Researcher: An arginine juts from a helix of our target, a plasmid stabilization protein from Flavobacteriaceae, toward acidic side chains on a 63-residue minibinder.

Target sequence: MTEENNYLLSVRASEDIRGIARFSIEKFGILQADIYRKGLTSFLNNLGNTPEIGREYIAIKRHMLSRFRFKAHSIFYHSIDKRIFIVRILGNKMSFIKHLESK

Starting binder: SPPDPARVLDSLFYLLMFVAQAAKRKGLSRAESERVVDAVQRLIFRDPGMTPEDIRAEVDRHA

The two are predicted to dock like this:
């Protein structure tokens, strides 16, 4: 693991990213998907530097998550050591409770 | 060693972009495109040194 990594991705978050990429390309084209990618990459690294800006979001099963919006999506994460662990990246129109509780 | 998460994020986007381009050129179905995505994604997770150029080459090879 290299320095400058301010966040870690869960398996589910990696799957979310694939879906976001696919949707962005299909809906808005490759150029806009690449612009979104650049913004998301930069945003997640910055969020890892200042994780306290997220609002608390209570998840069921004893986990407290933080939530912060990035464009059409919300980033759900919690802190571990000096980094953040990205649990999910969900569209703002989705039912967060339904998708955070599903396995 | 686990892969760099920033590299993983970028690589997944590049993968989907390159597969979309290849699918348009070769007329791949959704199912064929997803098989290419899955195959090349495994390589991305195994090889932290893959560049976007490497990803494109693997997509073209698998498509």

Modeller: Every structure and binding verdict here comes from computation rather than experiment. The binder's opening loop lies by a target strand, its first helix covers the target's helices, and its second faces that arginine, R18, and nearby R22. Each step is compared with the parent, the best design so far.

Researcher: Is P5Y/L9S/V37E in the binder harmful or helpful to the complex?

Modeller: Very harmful, by prediction. Binder L9 rests against target I17 and L40, whereas serine hydrogen-bonds to target Y7. The new tyrosine only grazes the strand, and E37 takes over binder E34's salt bridges to target R18 and R22. Lost hydrophobic packing is a plausible cause.

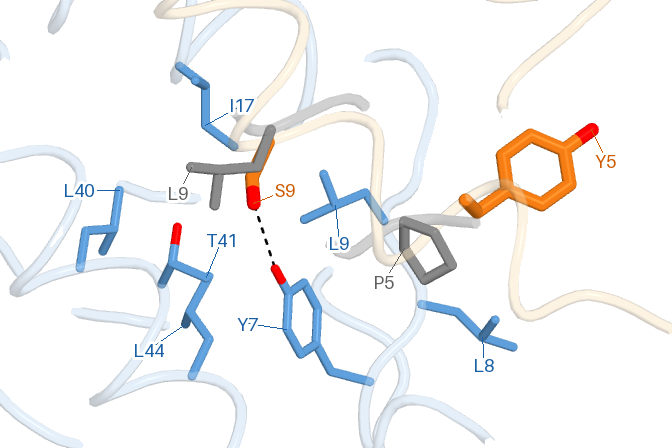
L9S and P5Y near target Y7, L8, L9, I17 and L40, with old side chains gray, new ones orange and target residues blue. Only one of the repeated predictions is pictured each time, with dashes for its possible hydrogen bonds; only those that persist from model to model count as bonds in the text.

Researcher: Rate L12M/A20P/Q21K as positive, negative or null for affinity.

Modeller: Negative, the prediction says. Binder residue 12 trades target S14 for R18, and K21 mostly leaves target I30. Proline, lacking a backbone NH, may also strain the first helix, but the effects cannot be separated.

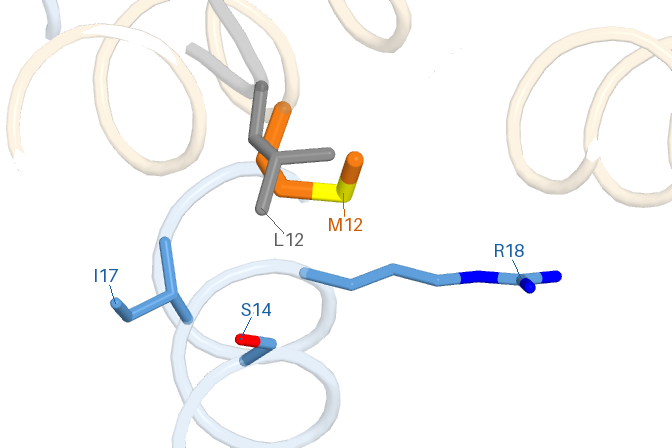
L12M beside target S14, I17 and R18.

Researcher: Claim: the F18D/E34D variant and the parent bind about equally. True or false?

Modeller: False; the variant is predicted to bind better and becomes the parent. The shorter D34 keeps the salt bridge to target R22 but loses R18, while binder R30 settles against target R22. Binder residue 18 has no lasting target contact either way. These contacts do not clearly explain the gain.

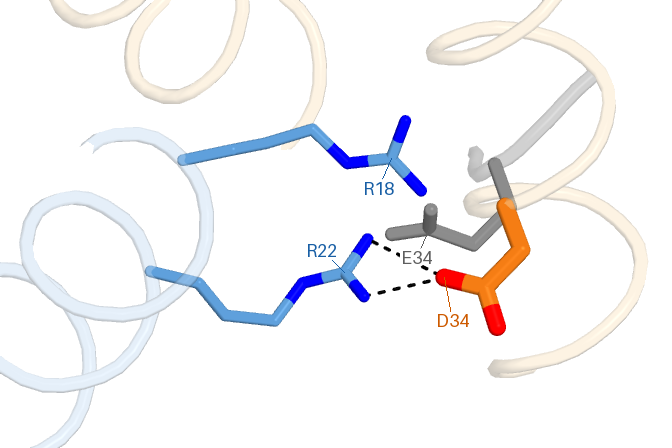
E34D beside target R18 and R22.

Researcher: Does P5A/L16M/V37A harm or help?

Modeller: It is predicted to help, and is carried forward. Flexible M16 adds target R18 to its packing against A21 and R22, while A37 withdraws from that arginine, perhaps making room. A5 keeps the strand contacts but loses target N5. No replacement earns the credit alone.

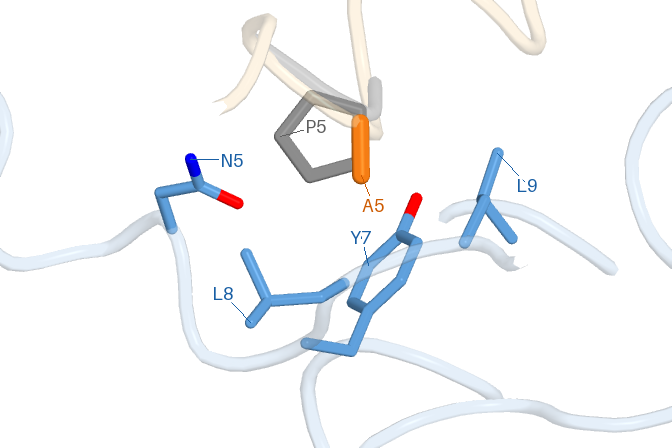
P5A beside target N5, Y7, L8 and L9.

Researcher: Is D4L/R7K positive, negative or null for affinity?

Modeller: Null, as modelled, so the parent stays. Binder residue 4 goes from brushing target N5 to brushing T2 and E3, and residue 7 remains off the interface. Binder A6 gains a backbone hydrogen bond to target Y7, without evident benefit.

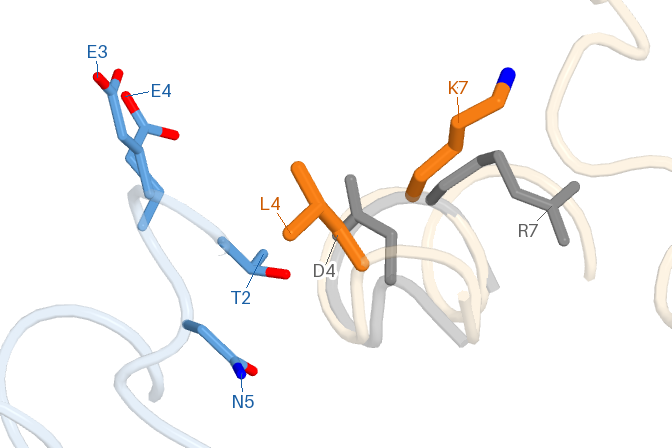
D4L and R7K with target T2, E3, E4 and N5.

Researcher: True or false: D4L/A5P binds about as well as the parent?

Modeller: False; it is predicted to bind better and is the new parent. L4 now forms a backbone-to-backbone hydrogen bond with target L9 and leans on target L9 and V11. P5 largely lets go of the strand, but binder P3 meets target L8 and F85. Since D4L made no such bond beside alanine, proline's rigidity may help position the loop.

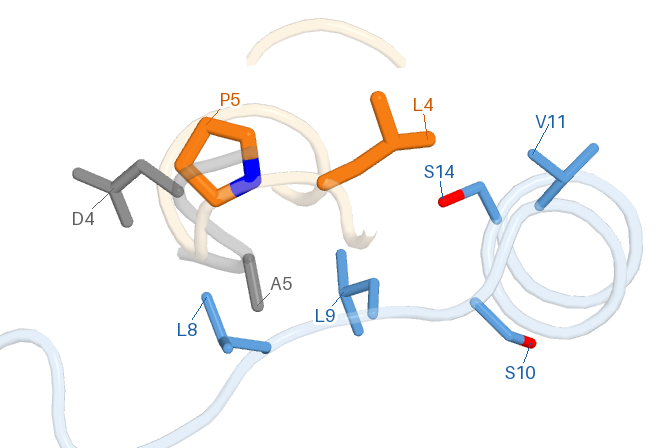
D4L and A5P near target L8, L9 and V11, with the old binder laid onto the new pose.

Researcher: Is L4V/R7P harmful or helpful?

Modeller: Harmful, by prediction. Valine preserves leucine's backbone bond and packing, but binder V8 loses target L9. P7 only skims target N5, and may distort the start of the first helix.

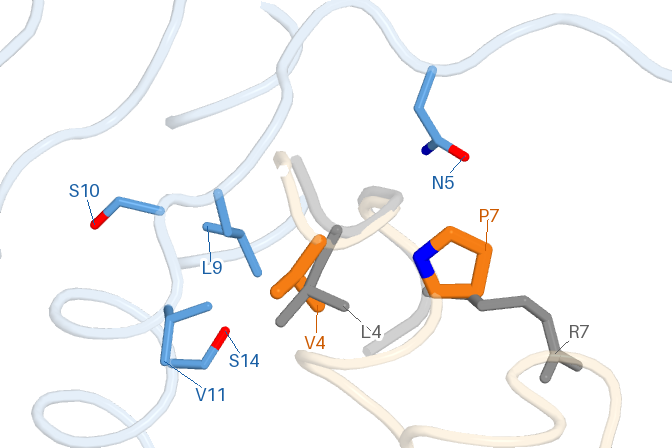
L4V and R7P near target N5, L9 and V11.

Researcher: How would you rate F13V/A37G for affinity?

Modeller: Null is the prediction. Valine retains target A21 and R37 but gives up the ring's reach to I17, A33 and Y36. Binder L12 also loses target I17, and residue 37 stays marginal. The contacts do not explain why this costs so little.

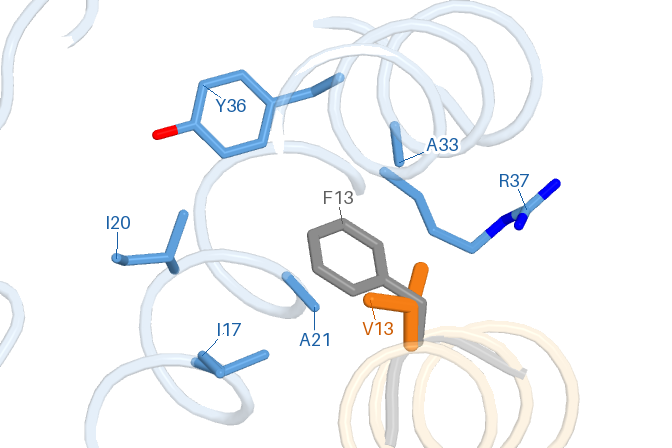
F13V among target I17, A21, A33, Y36 and R37.

Researcher: Claim: Y14N/Q21W and the parent bind about equally.

Modeller: True, as computed. N14 drops tyrosine's contact with target R37, and W21 hardly reaches target I30, while binder Q41 gains packing against target R18. Both original contacts seem dispensable.

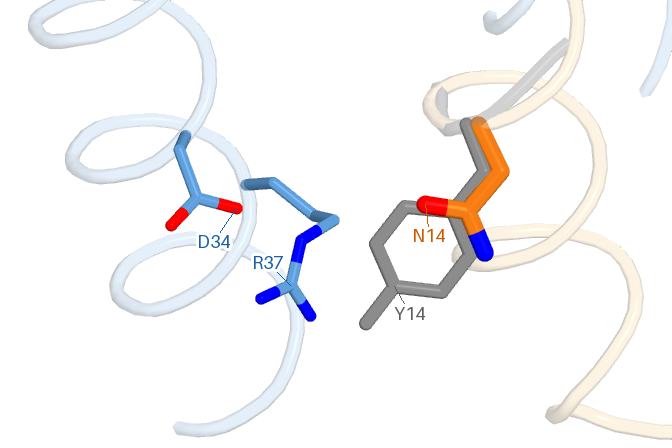
Y14N near target D34 and R37.

Researcher: Does P3S/D10E hurt or help the complex?

Modeller: Neither; the prediction is roughly neutral. Serine still sits against target L8 and F85. The longer E10 keeps the salt bridge to target R37 but loses the hydrogen bond to T41, and binder L4 stops packing against target L9.

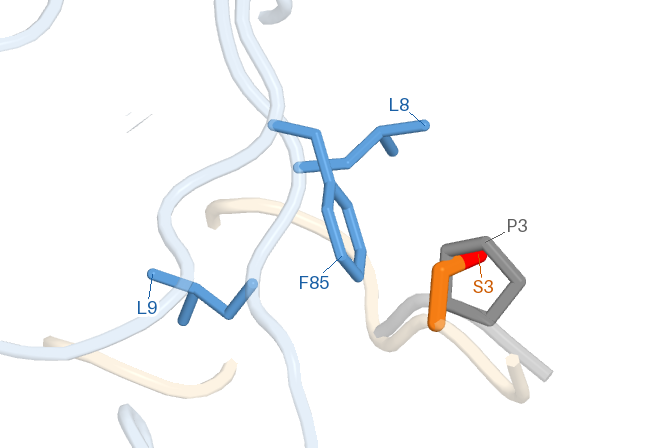
P3S beside target L8, L9 and F85.

Researcher: Rate P5A/A37Q: positive, negative or null?

Modeller: Negative for predicted affinity. Q37 gains hydrogen bonds to target R18 and R22, and A5 meets target Y7. However, binder P3 leaves target L8 and F85, and L4 loses its backbone bond. This fits the idea that P5 holds the loop against the strand.

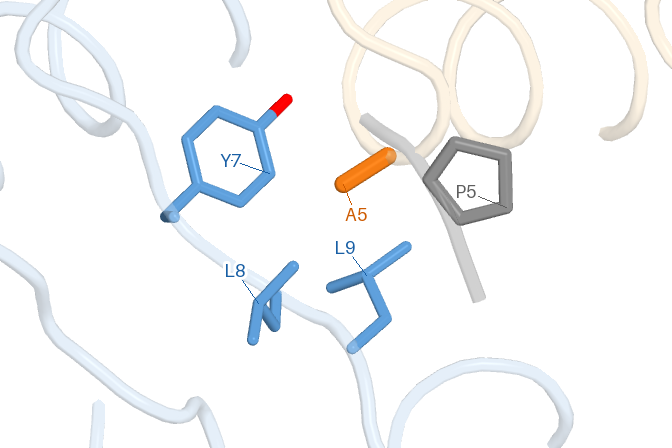
P5A beside target Y7, L8 and L9.

Researcher: True or false: A6V/L9A/A37M matches the parent?

Modeller: False; it is expected to bind worse. Shrinking binder L9 keeps target I17 but forfeits Y7 and L40, and V6 loses target N5. M37 adds packing against target R18 and R22, apparently too little to compensate.

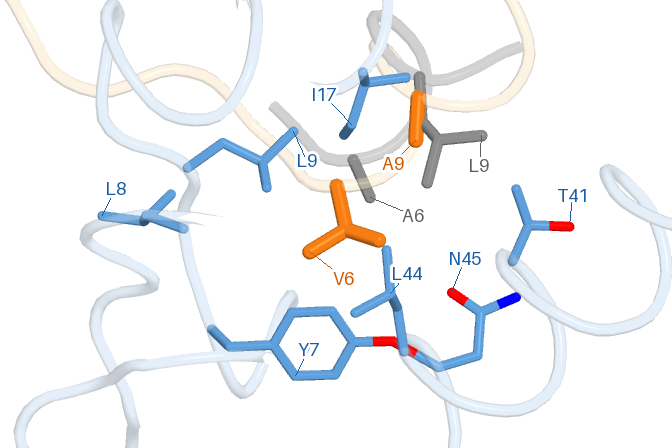
L9A and A6V near target Y7, L9 and I17.

Researcher: Is L4R/E53D harmful or helpful?

Modeller: Neither, in the model. R4 loses target V11 but keeps the packing and backbone bond with target L9, a bond that needs no particular side chain. Binder residue 53, in the third helix, stays clear of the target.

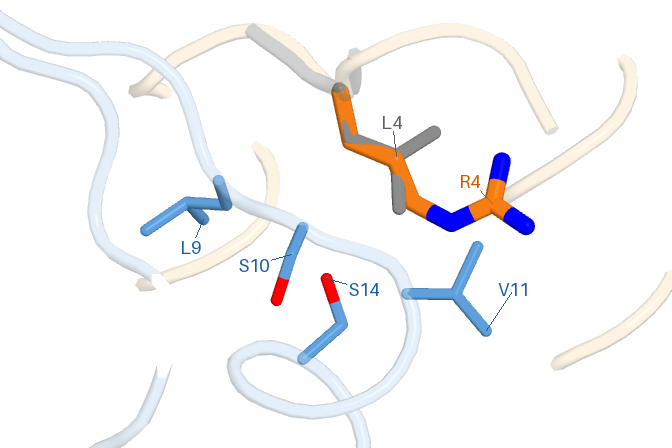
L4R beside target L9, S10 and V11.

Researcher: What rating does Y14D/M16E get?

Modeller: Null for computed affinity. E16 preserves methionine's packing and adds a salt bridge to target R18, while D14 loses target R37. Gain and loss may cancel, or both may be small.

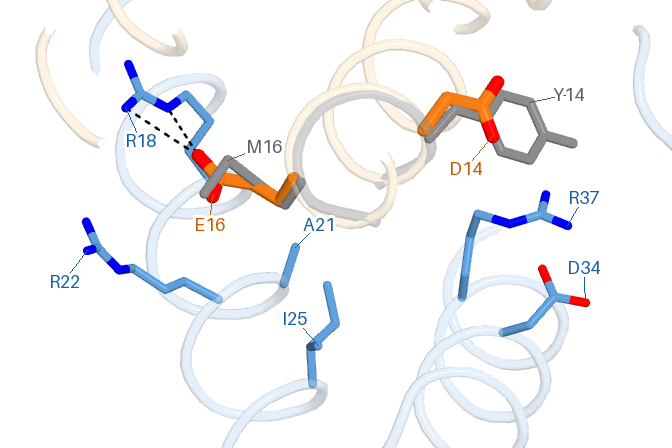
M16E and Y14D near target R18, A21, R22 and R37.

Researcher: Claim: P3R/F13Y/D38K binds about like the parent.

Modeller: True, by prediction. R3 keeps target L8 and F85 and adds I80, and Y13 retains the ring's contacts except target Y36. K38 gives up the salt bridge to target R18, though new packing there by binder L12 and Q41 may offset that.

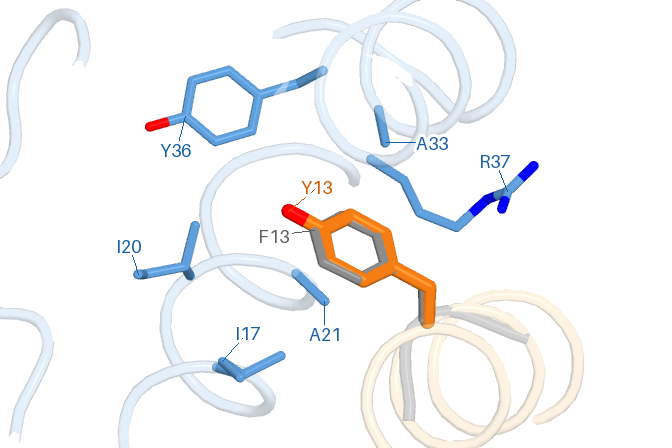
F13Y among target I17, A21, A33, Y36 and R37.

Researcher: Does P3I/L12K/F13L harm or help?

Modeller: It is predicted to do great harm. No reliable bound arrangement emerges, so the new contacts are unknown. Binder L12 lies against target S14 and I17 in the parent, and burying a lysine's charge there could be costly. Positions 3 and 13 tolerate other replacements, which points to L12K without isolating it.

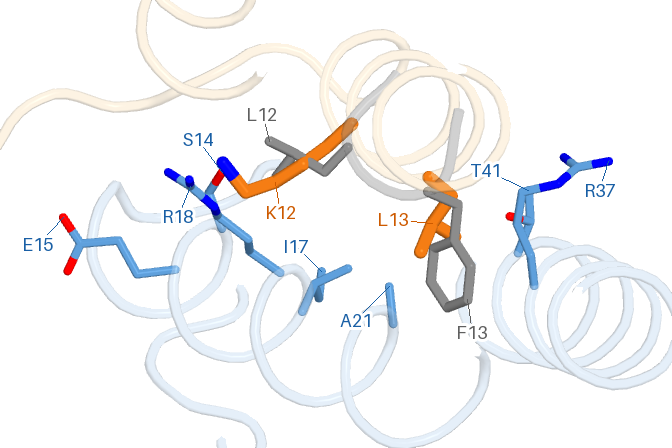
F13L and L12K with target S14, I17, A21 and R37.

Researcher: Is S1Q/Y14F/D38E positive, negative or null?

Modeller: Null, as predicted. Q1 settles onto target V11, and F14 lies against target R37 without needing the hydroxyl. E38 loses the salt bridge to target R18, while binder L12 and Q41 again gain packing there.

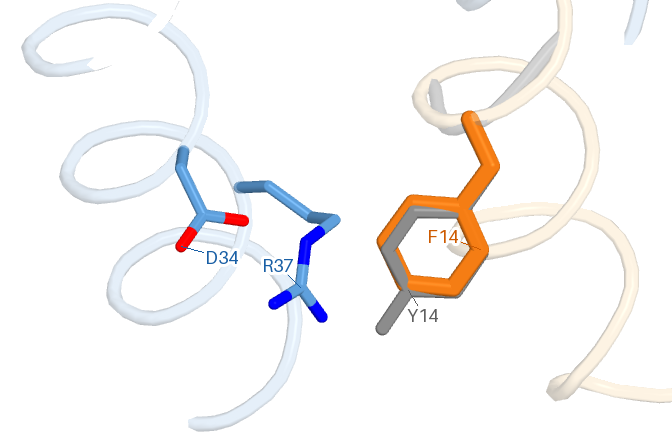
Y14F near target D34 and R37.

Researcher: Which design is best overall?

Modeller: The parent established by D4L/A5P, which is predicted to bind far better than the start, with a confidently modelled interface. It carries D4L/L16M/F18D/E34D/V37A, with P5 restored.

Final binder: SPPLPARVLDSLFYLMMDVAQAAKRKGLSRAESDRVADAVQRLIFRDPGMTPEDIRAEVDRHA

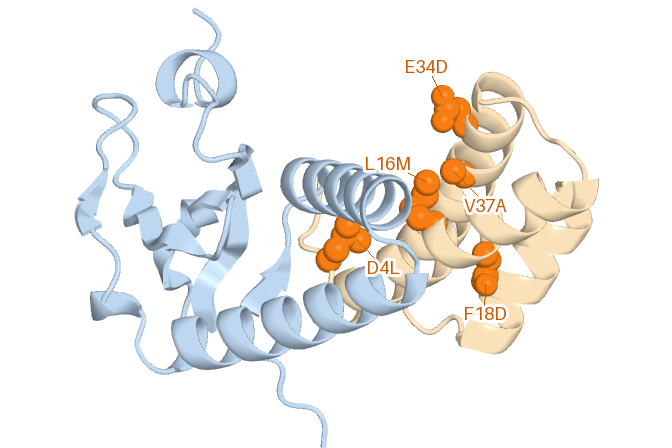
The final complex, with the target pale blue, the binder pale orange and side chains that differ from the start as orange spheres.

Researcher: What does this target want from a binder?

Modeller: The predictions favor a loop lying along its strand, with binder residue 3 against target L8 and F85, residue 4 backbone-bonded to target L9, and proline at 5. The side chains at 3 and 4 can vary.

On the first helix, they favor leucines at 9 and 12, covering the hydrophobic surface around target I17. An acid at binder position 10 pairs with target R37, and a long side chain at 16, methionine or glutamate, spans target R18, A21 and R22. Binder position 13 accepts phenylalanine, tyrosine or valine, and 14 is permissive. On the second helix, the favored design pairs D34 with target R22 and keeps residue 37 small, while D38's salt bridge appears optional.

The predictions disfavor designs that shrink binder L9, put a charge at 12, add proline to the first helix, or remove P5 once the loop is paired with the strand. Because replacements come in groups, each of these preferences remains an inference.